The target is the bacterial enzyme 6-carboxy-5,6,7,8-tetrahydropterin synthase.

Target sequence: MPGVYEIYVKDHFAAAHALKGYDGNCSNMHGHNWEVEAYIQCTKLNKLGFGVDFMDVKAVLQDVLSKLDHTTLNDVAEFGSINPTSENISKFLYTELSRRLDTEYITVSKVMVIESPGCGSSYQEV

Starting minibinder: MMSKLELARRVLREVRQGKGLEEILEKYGVTPEDLYEASEYLPAEEFLELTKFLDKNVGYRDWR

A model of the two together, with the target as the first chain:
Amino acid sequence: MPGVYEIYVKDHFAAAHALKGYDGNCSNMHGHNWEVEAYIQCTKLNKLGFGVDFMDVKAVLQDVLSKLDHTTLNDVAEFGSINPTSENISKFLYTELSRRLDTEYITVSKVMVIESPGCGSSYQEV
Amino acid sequence: MMSKLELARRVLREVRQGKGLEEILEKYGVTPEDLYEASEYLPAEEFLELTKFLDKNVGYRDWR
């Protein structure tokens, strides 16, 4: 029975956001230290026993996060017409990571975005 | 007892005066994690300023 390996890496970014249309009250622009967990499934190991090098995944994640880090998310082009919620951020990150990392043997399986301790969203495709 | 907002404002003032991270951590008896948490109590522009300082100084220390 074939199995699959899954690795993950964690990183963070700092960004501000505001949510339009929320409960009718003005939400002030506010910042969070967002945590990100990226999960990658691997179906094959190389001769050293690695499915993918953690440092390669971390470098790609850092590059993607650099587009959000220390920004006001509402001003980022991807969030011009949708609220930068943890759900929408997780889908954005999943899409960008998948584009850069997916191969025949490597698949981004889930990206989790934690807005604050105890509160987060994830995005995956099944 | 100092609130997280008051802590963050005092720390940001010291950052703007050119104080280093180690000096700040020692002075207030806090960890970098405490400062990241406190930063979220600041208005957005100040939050971004303080977290930029923290990212640069915590990361550089980790490389040594």

All structures and binding outcomes here were computed, and none was confirmed by experiment.

The first mutant combined S39L and E40Y. The binder's Ser39 and Glu40 had both hydrogen-bonded to the target's Asn33, and Glu40 also lay against His32. The mutant was predicted to be a far worse binder than the starting design, which remained the reference. No reliable complex emerged, perhaps because bulkier, greasier side chains could not replace those polar bonds.

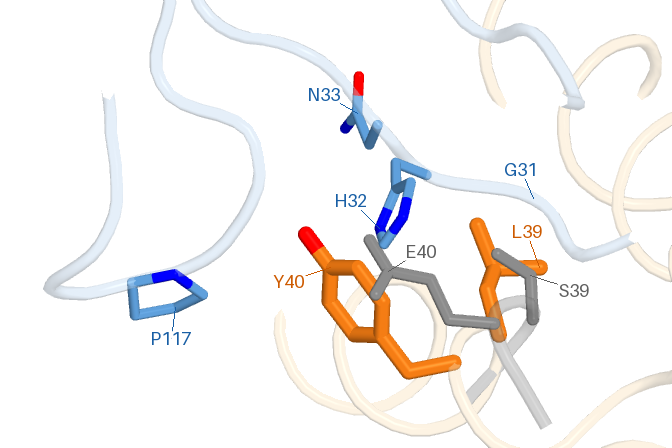
S39L and E40Y near the target's His32 and Asn33, with old side chains gray, new ones orange and target residues blue. Each close-up shows one of several predicted models, with close polar atoms joined by dashes; the description keeps to bonds found in a majority of the models.

L48T and K52Q altered a leucine touching the target's Ala15 and His70 and a lysine resting on His70. Checked in silico, the pair looked like a major downgrade. Its placement was uncertain; the small, polar threonine may have covered too little of the surface.

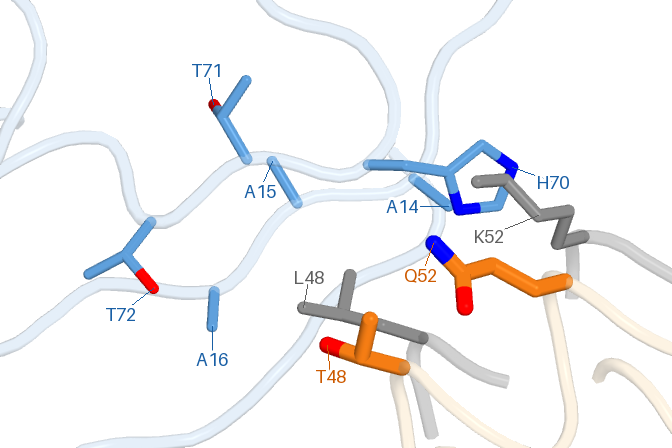
L48T and K52Q beside the target's Ala15 and His70.

E40I and F47Q replaced Glu40 and a phenylalanine that spanned the target's Ala14, Ala15, Gly31, His32 and Asn33. Predicted affinity fell sharply, and no dependable binding mode was found. Losing hydrogen bonds and a broad hydrophobic contact together was a plausible cause.

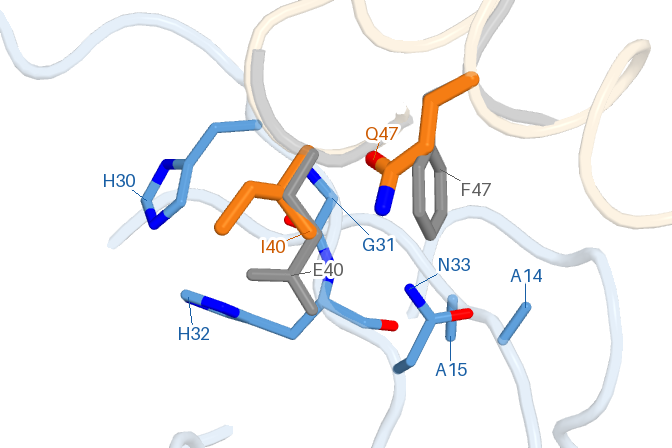
E40I and F47Q, overlaid on the reference's pose, near the target's Ala14, Ala15, His32 and Asn33.

A44R and L48V changed Ala44, which touched the target's Met29, and again Leu48. The model said they greatly weakened the interface, and it could not settle on a complex. Arginine may have been too long for its site, or valine too short.

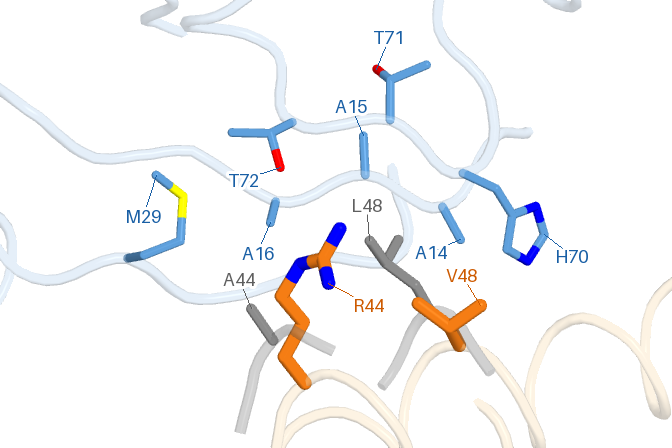
A44R and L48V by the target's Ala15, Met29 and His70.

E33R changed a binder residue with no steady target contact, while L48F enlarged the leucine on the target's Ala15 and His70. With these, the binder was predicted to hold the target more firmly, and this became the reference. Arg33 formed a salt bridge with the target's Glu35, and Phe48 extended its reach to Ala16 and Thr71, although the binder's Ala44 loosened from Met29. Charge pairing and wider burial could each have helped.

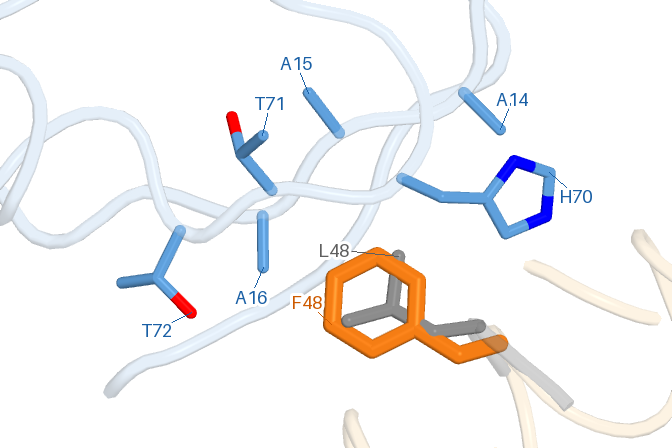
L48F among the target's Ala15, Ala16, His70 and Thr71.

L21I lay away from the interface, and A44V replaced an alanine that now only grazed the target's Ala16 and Met29. This mutant was computed to be a better binder than the reference and took its place. Val44 nestled against Ala16, Met29 and His30. The binder's Trp63 also met the target's Glu35, while Phe48 gave up Ala16. Valine probably filled a small gap, though it was not tested alone.

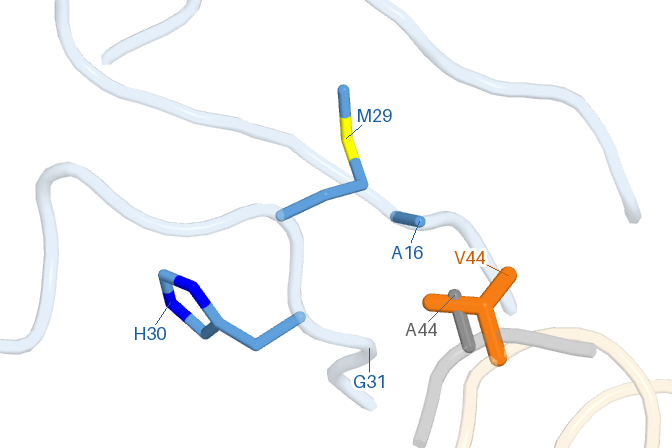
A44V next to the target's Ala16, Met29 and His30.

R33K and F47W altered the salt bridge to the target's Glu35 and the ring spanning Ala14, Ala15 and Gly31 to Asn33. In silico, this looked like a severe downgrade, with no trustworthy docking. Charge and aromatic character were both conserved, suggesting that shape mattered too.

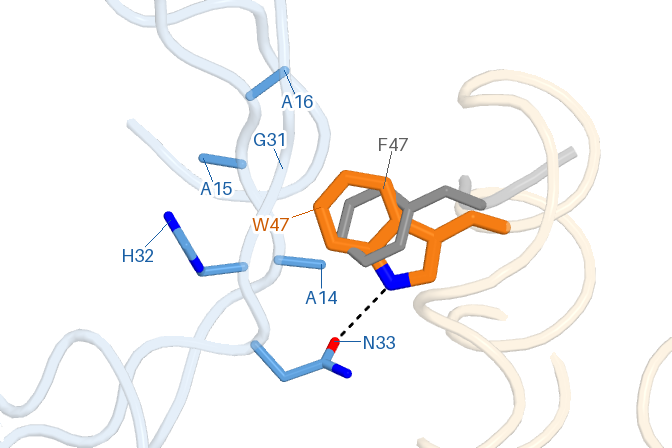
F47W against the target's Ala14, Ala15 and Gly31 to Asn33.

F48V and K52R changed two residues that lay against the target's His70 and bonded to it through their backbones; Phe48 also covered Ala15 and Thr71. The mutations lowered predicted affinity steeply. Both new residues still touched His70, but the hydrogen bonds and other contacts vanished, consistent with valine being too small here.

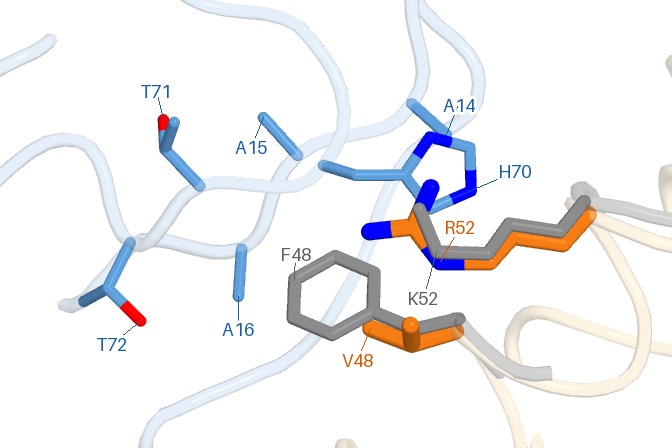
F48V and K52R near the target's Ala15, His70 and Thr71.

Y36E replaced a tyrosine lying on the target's His12 and Asn33, and E40D shortened the glutamate at His32 and Asn33. According to the model, the interface became much weaker. The hydrogen bonds to Asn33 survived, but Glu36 lost His12 and Asp40 lost His32. Elsewhere, Phe48 regained Ala16 but lost its His70 bond, and Trp63 left Glu35. Hydrogen bonds to Asn33 were apparently insufficient without the surrounding packing.

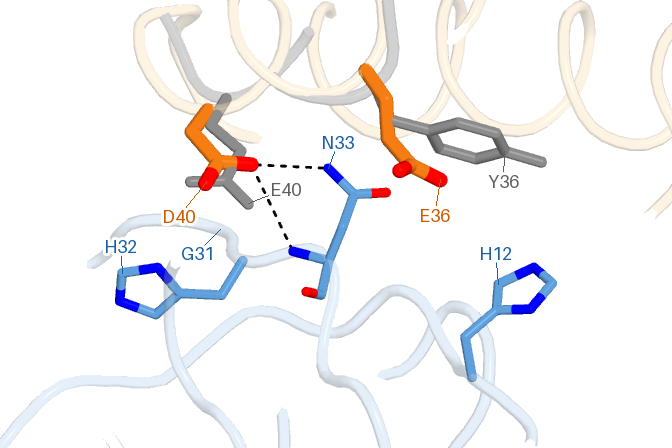
Y36E and E40D by the target's His12, His32 and Asn33.

E40D was next paired with T51V, at a threonine that touched the target's Ala14 and hydrogen-bonded to His70. The modelled grip was far looser. Asp40 kept the glutamate's contacts, and Val51 kept Ala14 but could not bond to His70. Phe47 lost Ala15, while Phe48 gained Ala16 but lost Thr71 and its own His70 bond. The missing hydroxyl was a likely contributor.

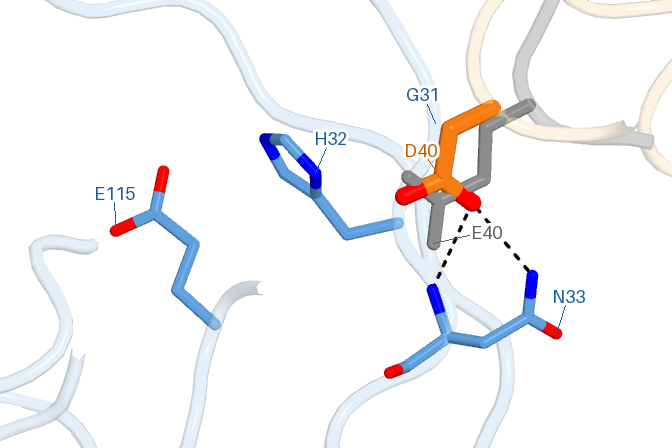
E40D beside the target's His32 and Asn33.

F48Y and K52T revisited the pair flanking the target's His70. The mutant was predicted to be a worse binder than the reference. Tyr48 hydrogen-bonded to the backbone of Ala16 and Thr71, and Thr52 added a bond to His70, but packing against Ala15 and Thr71 was lost, as was the lysine's against His70. The new bonds may not have repaid the cost of stripping water from polar groups.

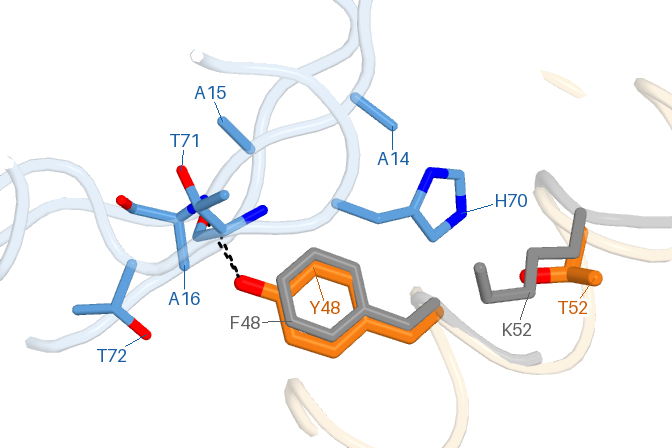
F48Y and K52T near the target's Ala16, His70 and Thr71.

S39Y and F47W enlarged two residues that both met the target's Asn33. The computational check showed a large downgrade, without a credible bound arrangement. Either ring could have crowded the target's strand.

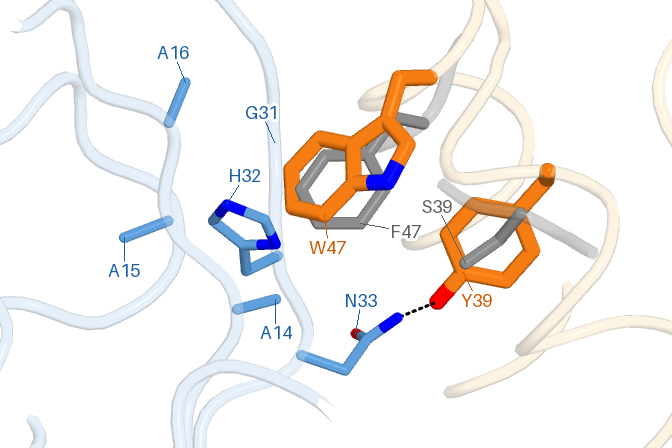
S39Y and F47W along the target's Gly31, His32 and Asn33.

F47M and T51R replaced two residues sharing the target's Ala14, the threonine also bonding to His70. Expected affinity dropped heavily, and the binder's position became unclear. Methionine lacks a flat ring, and arginine may not have fitted the threonine's space.

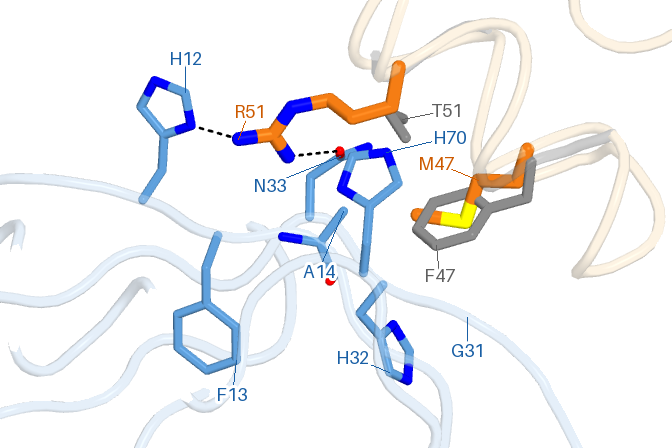
F47M and T51R near the target's Ala14, Asn33 and His70.

M1G and G59A changed two loop residues, neither in steady contact with the target. The model said they strengthened the interface, so this mutant became the reference. Neither new residue touched the target, but the binder's Tyr60 gained packing and a hydrogen bond with the target's Glu35. Alanine, being less flexible than glycine, may have steadied that loop, although its effect was not isolated.

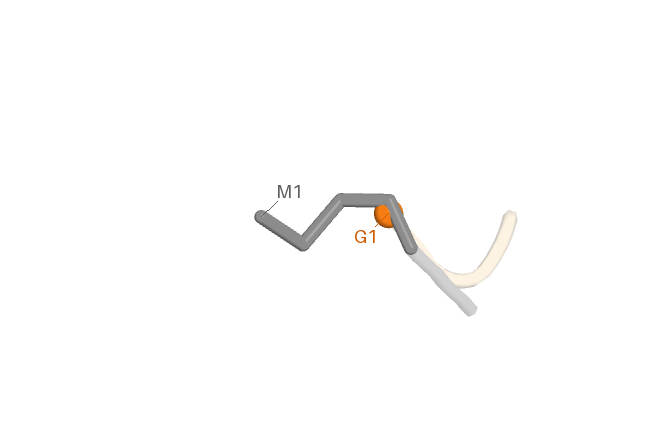
M1G, with no target residue close enough to be drawn.

F48L and T51S trimmed the ring on the target's Ala15, His70 and Thr71 and the threonine on Ala14 and His70. With them, the binder was predicted to hold on much less firmly. Leu48 retained only His70, and Ser51 abandoned both partners to bond with Asn33. Other contacts shifted: Asp55 bonded to the target's His12, but Tyr36 left it, and Arg64 approached the target's like-charged Lys10. Smaller side chains probably seated the helix less snugly.

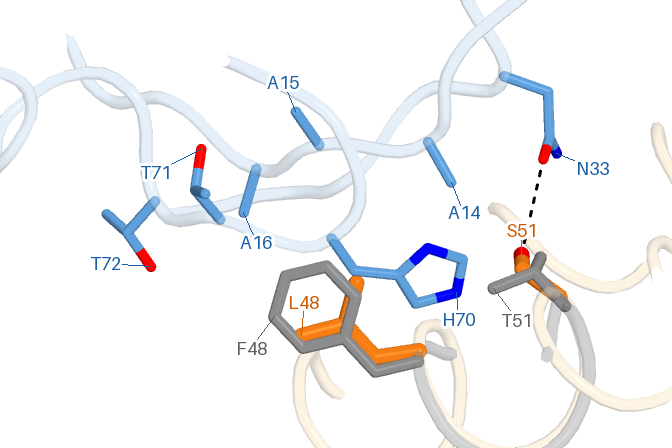
F48L and T51S among the target's Ala14, Ala15, Asn33 and His70.

E40L removed the glutamate bonded to the target's His32 and Asn33, and Y60N the ring covering Lys10, Asp11, His12 and Glu35. This mutant was a far worse binder in the prediction. Leu40 merely rested on His32, Asn60 made no lasting contact, and the Arg33 salt bridge broke. The binder seemed to have lost two anchors at once.

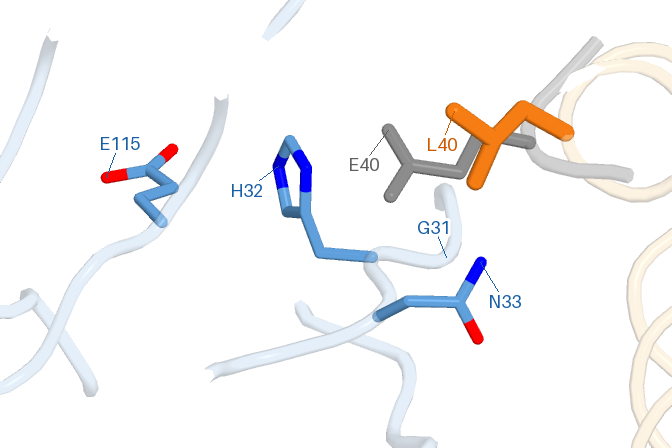
E40L by the target's His32 and Asn33.

F47K and T51S again changed the two residues over the target's Ala14. In silico, they looked like a steep downgrade, and no convincing complex formed. Burying a charge in place of the phenyl ring would probably be costly.

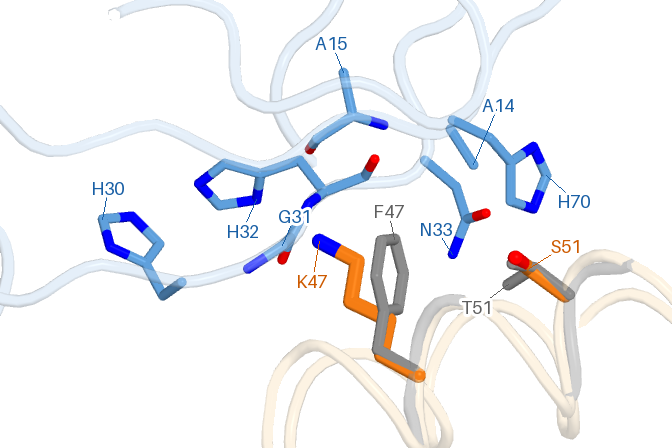
F47K and T51S, overlaid on the reference's pose, near the target's Ala14, Asn33 and His70.

E40S shortened the glutamate at the target's His32 and Asn33, and V44L lengthened the valine on Ala16, Met29 and His30. Together they greatly reduced predicted affinity. Ser40 only brushed Gly31 and Asn33, Leu44 kept just Ala16, and Phe48 lost Thr71. Serine was probably too short to bond, and leucine may have fitted less neatly than valine.

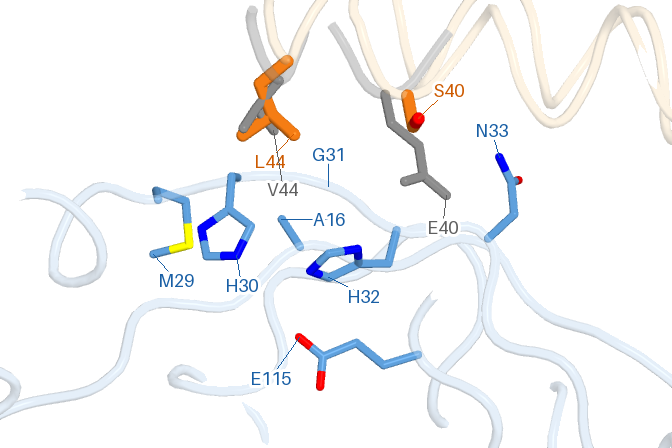
E40S and V44L near the target's Ala16, Met29, His32 and Asn33.

The best design carried M1G, L21I, E33R, A44V, L48F and G59A. It was predicted to bind far better than the start, with a confidently modelled interface.

Final sequence: GMSKLELARRVLREVRQGKGIEEILEKYGVTPRDLYEASEYLPVEEFFELTKFLDKNVAYRDWR

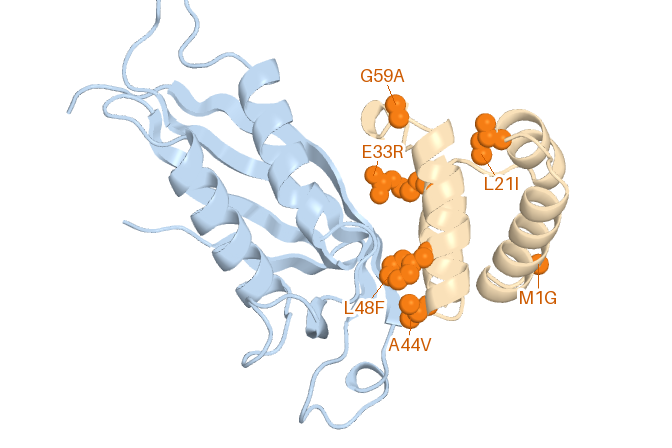
The final complex, with the target pale blue, the binder pale orange and the mutated side chains as orange spheres.

Because mutations came in pairs, preferences at single positions remain inferences. The predictions favor a hydrophobic center on the binder: Phe47 across the target's Ala14, Ala15 and Gly31 to Asn33, Phe48 reaching His70 and Thr71, and a compact Val44 by Met29. Around it, they favor Ser39 and the full length of Glu40 for bonding to the target's Asn33, and Thr51 and Lys52 at His70. At the edge, they favor a positive Arg33 opposite the target's Glu35, with aromatic Tyr36, Tyr60 and Trp63 around His12, perhaps helped by a stiffer loop.

The predictions argue against replacing Phe47, since every mutant that did so lost a well-defined complex. They also disfavor shrinking Phe48 or making it polar, putting long side chains at position 44, and giving up Glu40 or Thr51, even for close chemical relatives.